Mutating a minibinder against a DUF5615 domain-containing protein

The target is a DUF5615 domain-containing protein from the Terrabacteria group.

Target sequence: MPRYLLDANLSPKVGRYLSVQFGLDVRSLLAMGLGEIPDHEVLRLARSAGRVVITLDRDFVQPFSTGERFEQGVIYLDLPNSRRYIPDIQQILGAFFQDEAGTIDLEHALVILGEDRMEIYHS

Starting binder sequence: RRRRSREERAAILRRFQRRFERELRRRGIKPVYRIGAADSARALRTLARLLERLGMRGLLEELRRAV

Predicted structure:
Amino acid sequence: MPRYLLDANLSPKVGRYLSVQFGLDVRSLLAMGLGEIPDHEVLRLARSAGRVVITLDRDFVQPFSTGERFEQGVIYLDLPNSRRYIPDIQQILGAFFQDEAGTIDLEHALVILGEDRMEIYHS
Amino acid sequence: RRRRSREERAAILRRFQRRFERELRRRGIKPVYRIGAADSARALRTLARLLERLGMRGLLEELRRAV
Repeated sequence: MPRYLLDANLSPKVGRYLSVQFGLDVRSLLAMGLGEIPDHEVLRLARSAGRVVITLDRDFVQPFSTGERFEQGVIYLDLPNSRRYIPDIQQILGAFFQDEAGTIDLEHALVILGEDRMEIYHS
Repeated sequence: RRRRSREERAAILRRFQRRFERELRRRGIKPVYRIGAADSARALRTLARLLERLGMRGLLEELRRAV
């Protein structure tokens, strides 16, 4: 069962929601006091901990576009600013973990979650 | 049963992804799924699991025969 790391742009409340509703092992960078570390350190921590990164930051998608490979999975939330409040994030991730997450090898995927679209790229 | 080459798996993925997208549109299913891959074997497994979850049994059976 995959484990997860919430990037600092997501509230720890999202992590608690996922843990309570779906029994997921979720760590929050903000809750760990690591909200200011650079993206390459986030990826290093995720890899060393064996955790799939959940993020609002498009920069985590960049390695796929340049041919670089992730050894850890990434879930990128591609949402307009008006849809980035905690309830919006919880609704979108809640639906994903209920319906689709079990169908995807998340440790070897980039998943892009939009409002009405989902893109799944396997490296 | 013969194993598929990497090129054959990629072609199967493209063919069945187009059919899957048409069926999603026909049924009005959201979200609209797109599946891409450097690793087409893994992508085909993901596609098969989505077809199974969505109850698209005919398409799933055809995919299984093609793979």

The site centres on a target strand, R117 to H122, flanked by the loop residues D116 and S123. Beside it lie D99, E100 and T103 in helical structure, and I104 in a loop. The starting binder pairs its own strand with the target's through backbone hydrogen bonds and lays its second helix over the neighbouring surface. Below, residues numbered up to 67 are the binder's, and higher numbers are the target's. All structures and outcomes are computed, with no experiment behind them.

Mutant 1. Q: Is D39R/L50F enhancing, neutral or detrimental for affinity? A: Strongly detrimental, by prediction. Loop residue D39 only grazes the target's H122 and S123, while L50 in the second helix rests against T103. The mutant has no reliable bound structure, so the reversed charge and the bulkier ring both remain suspects.

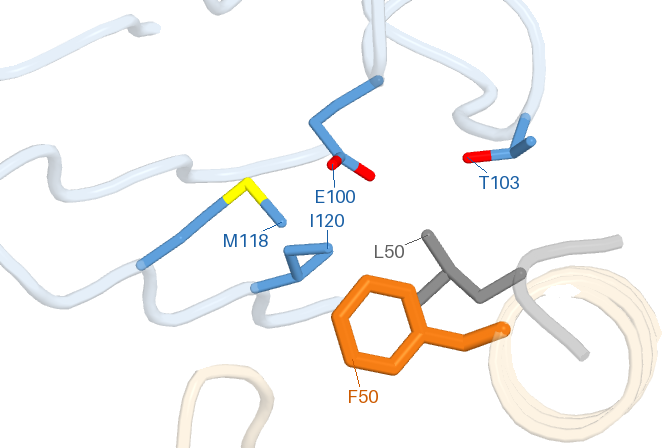
L50F beside target E100, T103, M118 and I120, with the old side chain gray, the new one orange and target residues blue. Here and below, any dashes link polar atoms that lie close in one sampled model; only those that persist from model to model count as bonds in the text.

Mutant 2. Q: What is the call on Y33H/A37E: keep, cut or indifferent? A: Cut; predicted binding worsens sharply. On the binder strand, Y33 hydrogen-bonds to target E100 and lies against M118, whereas loop residue A37 hardly reaches H122. Histidine may be too short to do both of tyrosine's jobs, though no convincing complex emerges to show it.

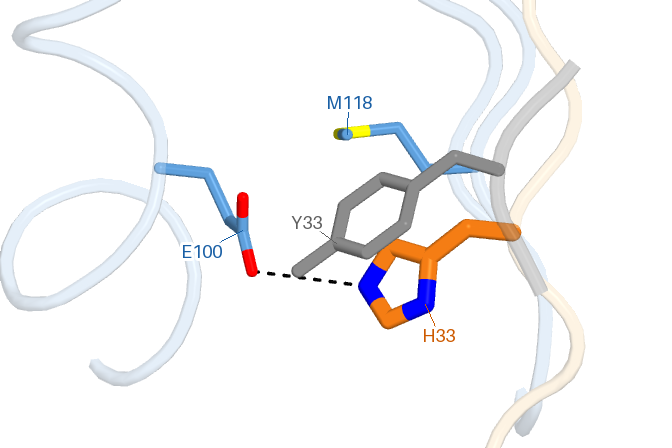
Y33H with target E100 and M118.

Mutant 3. Q: Briefly, R42Y/A43S and binding? A: Impairs it badly in the prediction. Helix residue R42 forms a salt bridge with target D105 and contacts H108 and H122, and A43 just brushes H122. Tyrosine cannot supply that charge pair, but the mutant's placement is too uncertain to establish a cause.

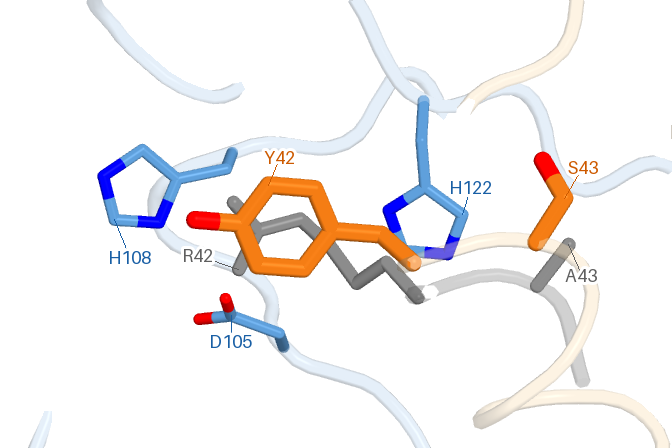
R42Y/A43S with target D105, H108 and H122.

Mutant 4. Q: Should R34K/I35Y go into affinity maturation? A: No; it is predicted to undermine binding severely. R34 pairs its backbone with target M118 and I120 and leans on E119, while its strand neighbour I35 skims I120. Lysine keeps the charge, so the large tyrosine seems the likelier problem, although there is no dependable complex to inspect.

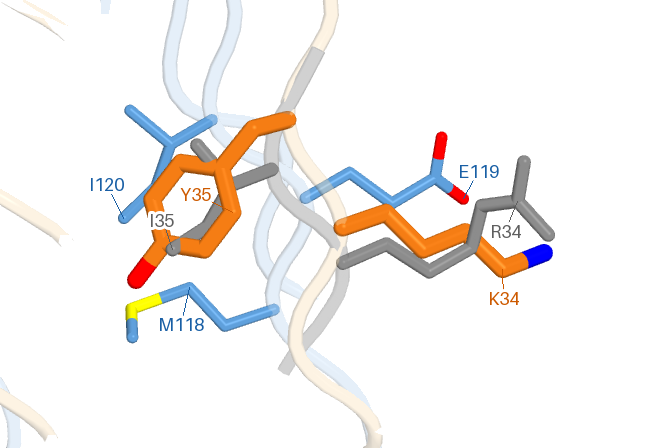
R34K/I35Y with target M118, E119 and I120.

Mutant 5. Q: How does G36A/A43L/R49H classify for affinity? A: As highly detrimental, computationally. G36 makes backbone hydrogen bonds to target I120 and H122, A43 sits near H122, and helix residue R49 lies on T103. The mutant finds no settled placement, perhaps because added bulk at 36 and 43 crowds this end of the strand.

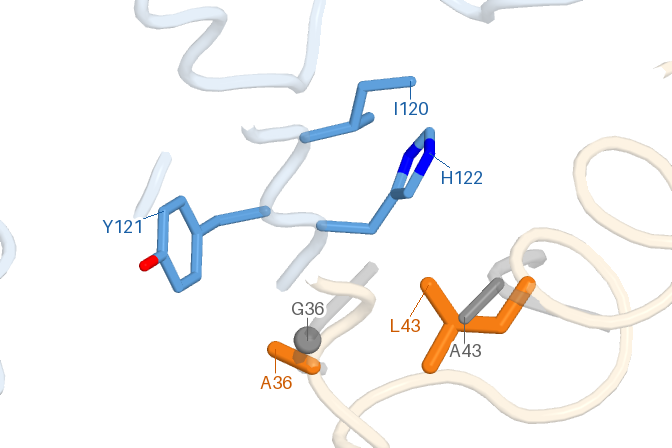
G36A/A43L with target I120, Y121 and H122.

Mutant 6. Q: Keep, cut or indifferent on Y33I/A37I/R49K? A: Cut; modelled binding is far worse. Isoleucine lacks the hydroxyl that Y33 offers target E100, and lysine shortens the side chain covering T103. Either could matter, as could a branched residue near H122, and no trustworthy bound structure separates them.

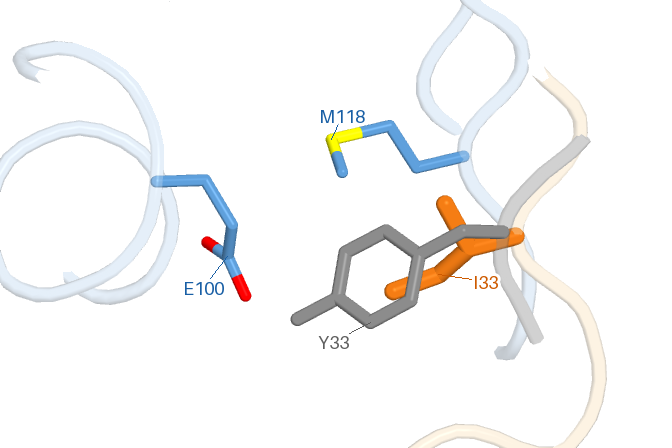
Y33I with target E100 and M118.

Mutant 7. Q: In short, what does R34Q/A37M do to binding? A: It is expected to impair it greatly. Glutamine removes a positive charge beside the target's acidic E119, and methionine lengthens a loop residue that scarcely meets H122. Both are plausible costs, but the mutant cannot be placed with confidence.

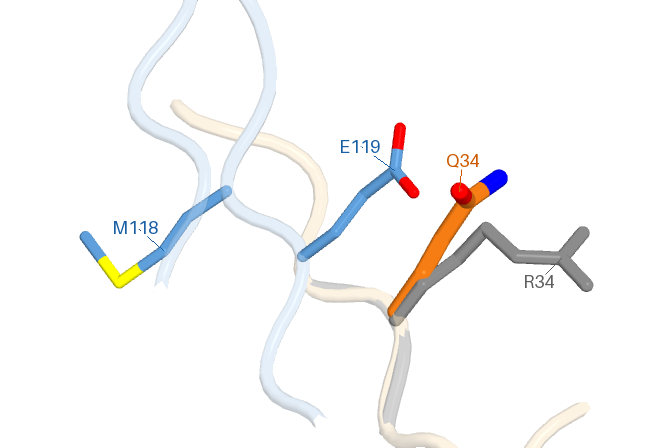
R34Q with target M118 and E119.

Mutant 8. Q: Does G36R/A43P belong in the next round? A: No; predicted binding falls steeply. R36 reaches target Y121 and keeps the backbone bond to I120, but loses glycine's bond to H122. P43 presses closer to H122, yet proline tends to disrupt helices. The added contacts seem a poor trade for backbone geometry.

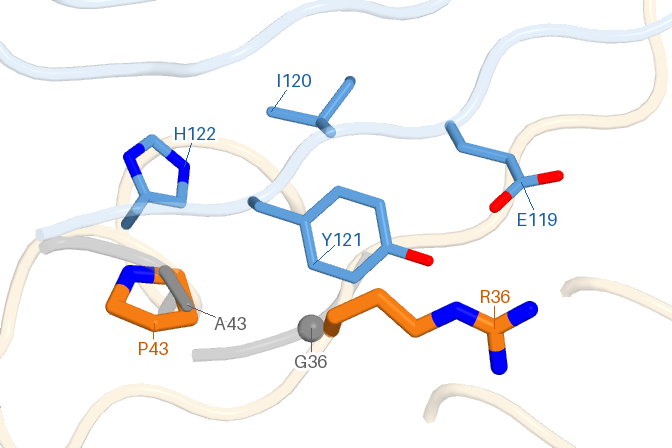
G36R/A43P with target E119, I120, Y121 and H122.

Mutant 9. Q: Enhancing, neutral or detrimental: which is K30R/A38G? A: Detrimental to predicted affinity. In the loop before the strand, R30 touches target D116 as lysine does. G38 gives up alanine's backbone bond to H122 and its contact with S123. D39 gains a backbone bond to H122 but G36 loses one, suggesting that a looser loop shifts the pairing.

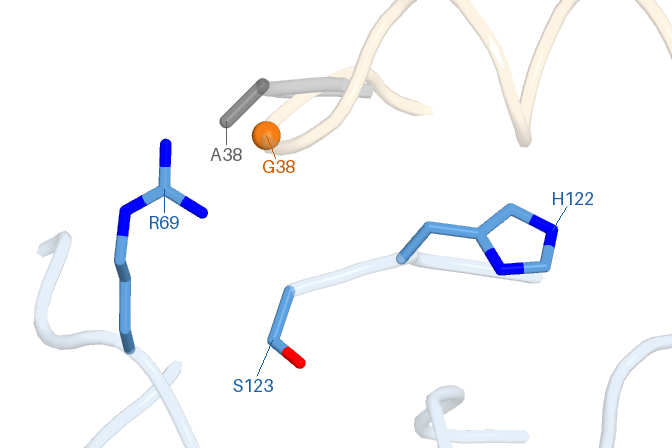
A38G with target R69, H122 and S123.

Mutant 10. Q: What is the call on V32R/R42A? A: Cut; computed binding worsens, and the starting design remains the running best. On the strand, R32 preserves valine's backbone bonds to target D116 and M118. A42 still meets H122 but gives up H108 and the D105 salt bridge, and A38 leaves S123. These losses may account for the decline.

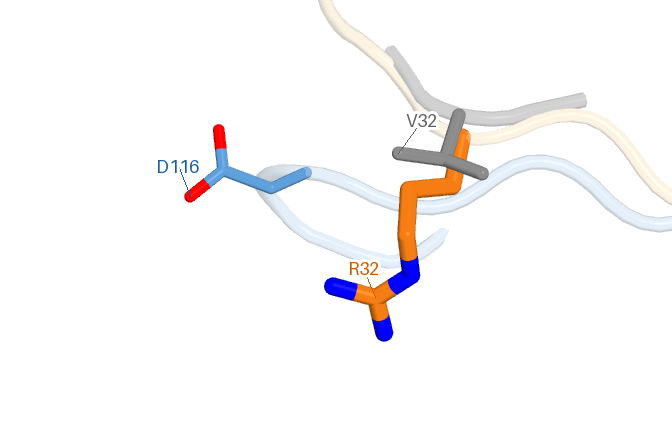
V32R with target D116.

Mutant 11. Q: Briefly, P31K/V32F and binding? A: Improves it, by prediction, making this the running best. Just before the strand, K31 gives up proline's contact with target M118 and forms a salt bridge with E100. F32 keeps the backbone bonds and adds packing against R117. Helix residue R53 moves its salt bridge from E100 to D99 and gains a hydrogen bond to the Q98 backbone. Another positive charge plausibly suits this acidic patch.

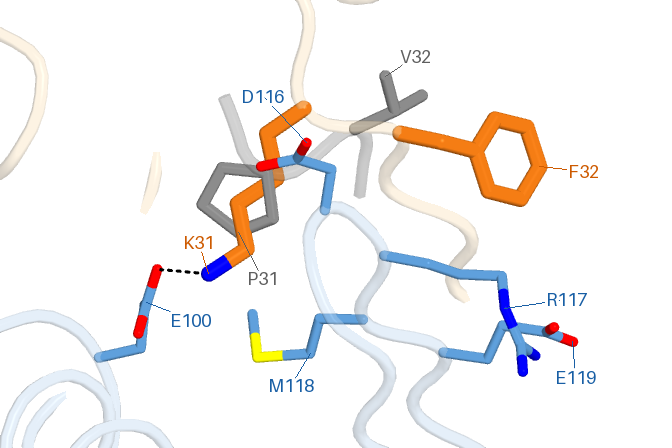
P31K/V32F with target E100, D116, R117, M118 and E119.

Mutant 12. Q: Should F32R/R42A go forward? A: Yes; it is predicted to boost binding and becomes the running best. K31 shifts from target R117 to M118, and helix residue T46 gains a hydrogen bond to the T103 backbone. However, position 32 leaves R117, position 42 leaves D105 and H108, and A38 loses its H122 bond and S123 contact, so the contacts explain the gain poorly. This design differs from mutant 10 only by P31K, which isolates a benefit from that lysine.

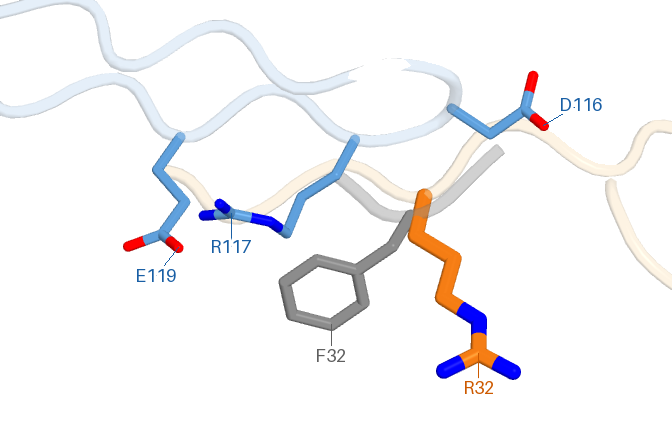
F32R with target D116, R117 and E119.

Mutant 13. Q: How does A37Y/R49L/L50F classify? A: As very detrimental to modelled affinity. L49 stays on target T103, and F50 extends from T103 to E100, I104 and I120. Yet Y37 loses alanine's contact with H122, I35 leaves I120, and the hydrogen bonds from G36 to H122 and T46 to T103 disappear. R32 also approaches the like-charged R117. The larger rings may push the binder out of position.

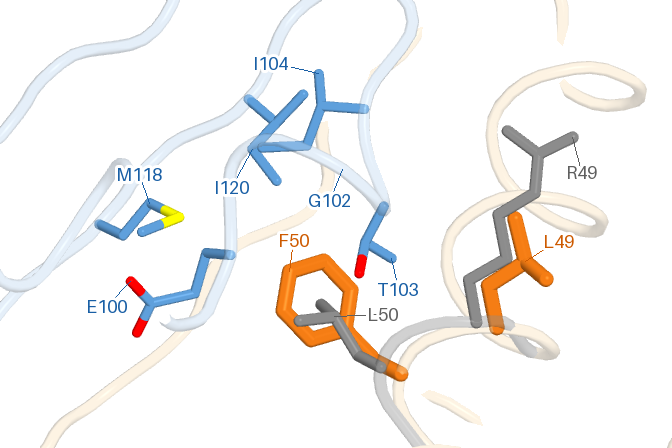
R49L/L50F with target E100, T103, I104, M118 and I120.

Mutant 14. Q: Keep, cut or indifferent on Y33T/L50M? A: Cut; expected binding drops a long way. T33 still touches target M118 but loses tyrosine's hydrogen bond and packing with E100. M50 adds I104 to its T103 contact, while K31 slips off M118 and R34 off E119. The extra hydrophobic reach apparently cannot make up for the missing tyrosine.

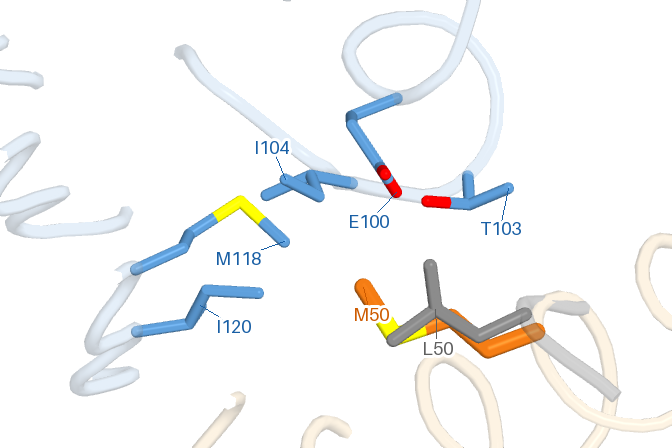
L50M with target E100, T103, I104, M118 and I120.

Mutant 15. Q: T46K/R53K and binding? A: Impairs it heavily, as computed. In the running best, T46 hydrogen-bonds to target T103 and H122, and R53 bonds to the Q98 and D99 backbones while pairing with D99's charge. Lysine is probably too long at 46 and offers fewer hydrogen-bonding options at 53, though no reliable complex confirms this.

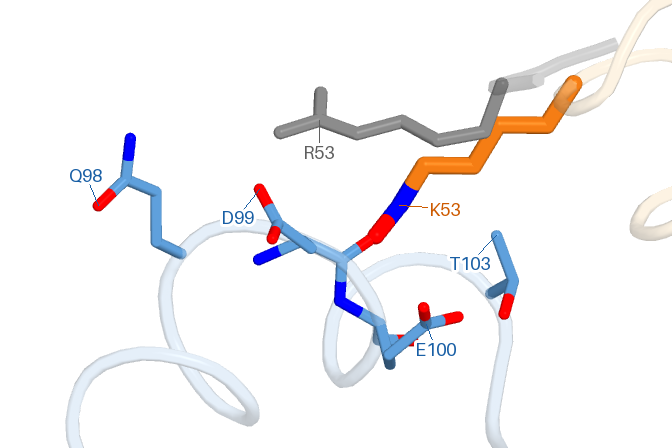
R53K with target Q98, D99, E100 and T103.

Mutant 16. Q: Should R32D/G36I/A42T enter affinity maturation? A: No; it is predicted to weaken binding greatly. The backbone bonds at 32 and 36 survive, I36 adds contact with target Y121, and T42 stays on H122. But I35 leaves I120, and T46 loses its bond to T103. Bulk at 36 may disturb the fit, and aspartate may sit poorly near the acidic D116 and E119.

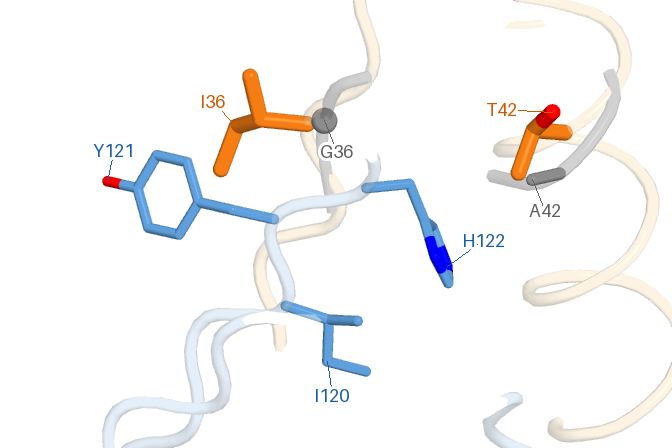
G36I/A42T with target I120, Y121 and H122.

Mutant 17. Q: Is R34K/I35V/A37G enhancing, neutral or detrimental? A: Enhancing, by prediction, and it becomes the running best. K34 retains arginine's backbone bonds and its contact with target E119. V35 and G37 draw back from I120 and H122, K31 leaves M118, and T46 loses its T103 bond. In exchange, A38 and D39 both gain backbone bonds to H122, and D39 settles against it. Smaller side chains may let the loop extend the strand pairing.

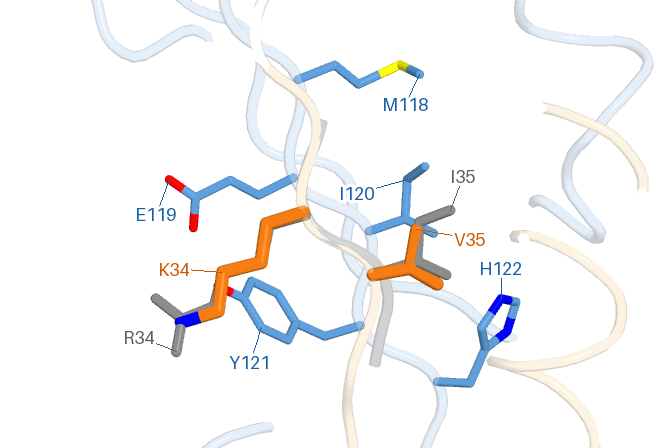
R34K/I35V with the target strand from M118 to H122.

Mutant 18. Q: What is the call on R32F/D39E/L50V? A: Indifferent; predicted binding is about flat, so the running best stands. F32 adds packing against target R117 and E119, E39 reproduces aspartate's contacts with H122 and S123, and the shorter V50 nearly loses T103. A gain on the strand may offset a loss on the helix.

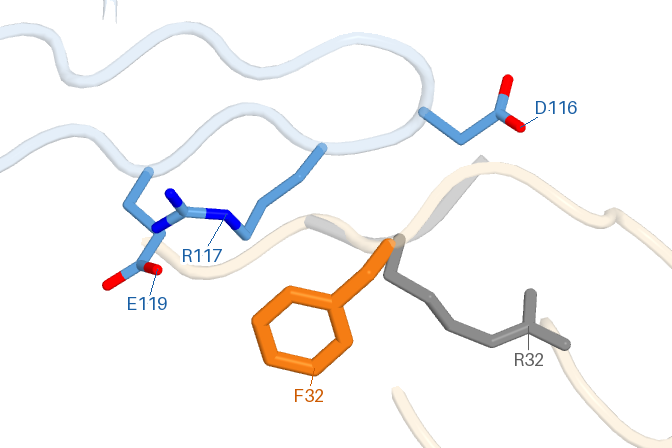
R32F with target D116, R117 and E119.

Mutant 19. Q: Briefly, Y33K/T46Y and binding? A: Impairs it drastically in the prediction, leaving no credible bound structure. Lysine could pair with target E100 but lacks the ring that covers M118. T46 fits against I120 and hydrogen-bonds to H122, in a space probably too tight for tyrosine.

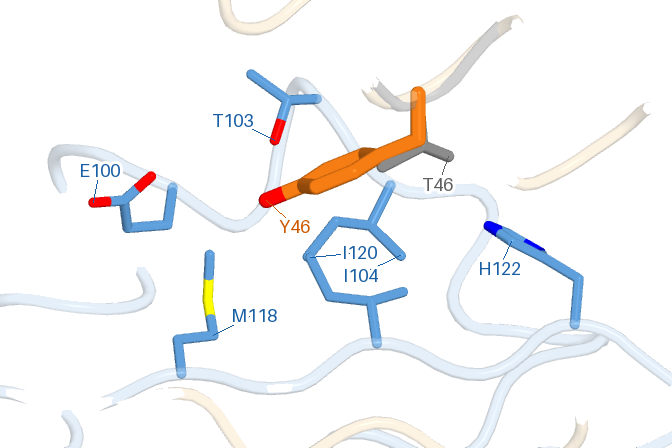
T46Y laid onto the earlier design's pose, with target E100, T103, I104, M118, I120 and H122.

The best design overall is mutant 17, which carries P31K/V32R/R34K/I35V/A37G/R42A relative to the start. Its interface is confidently modelled, and its predicted binding is far better than the starting design's.

Final sequence: RRRRSREERAAILRRFQRRFERELRRRGIKKRYKVGGADSAAALRTLARLLERLGMRGLLEELRRAV

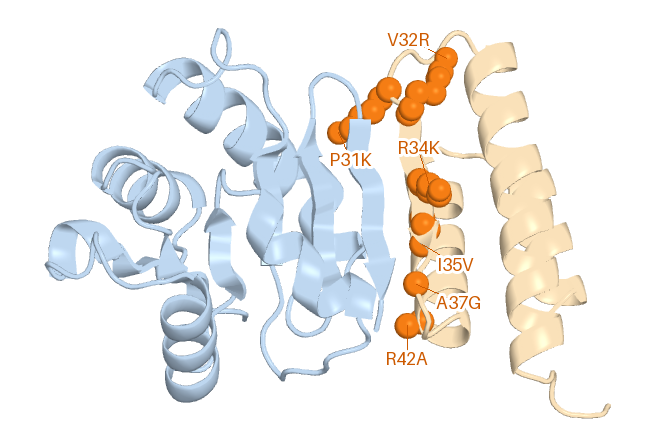
The final complex, with the target pale blue, the binder pale orange and side chains that differ from the start as orange spheres.

What does this target want from a binder? The predictions favor continuous backbone pairing, from binder positions 32, 34 and 36 to target D116, M118, I120 and H122, extended by loop positions 38 and 39. Small side chains suit the H122 end: valine at 35, glycine at 36 and 37, and alanine at 38 and 43. Position 32 accepts arginine or phenylalanine, and alanine can serve at 42 in designs carrying K31.

Around the target's acidic residues, the predictions favor lysine at 31 and tyrosine at 33 for E100, arginine at 53 for D99 and E100, and a positive side chain at 34 beside E119. The helix does best with a compact, polar T46 at I120 and H122, and with R49 and L50 over T103.

They disfavor replacing Y33, enlarging G36 or T46, and putting phenylalanine or methionine at 50, although each warning comes from mutants with several mutations. Extra side-chain contact does not appear to pay when it costs existing hydrogen bonds along the strand.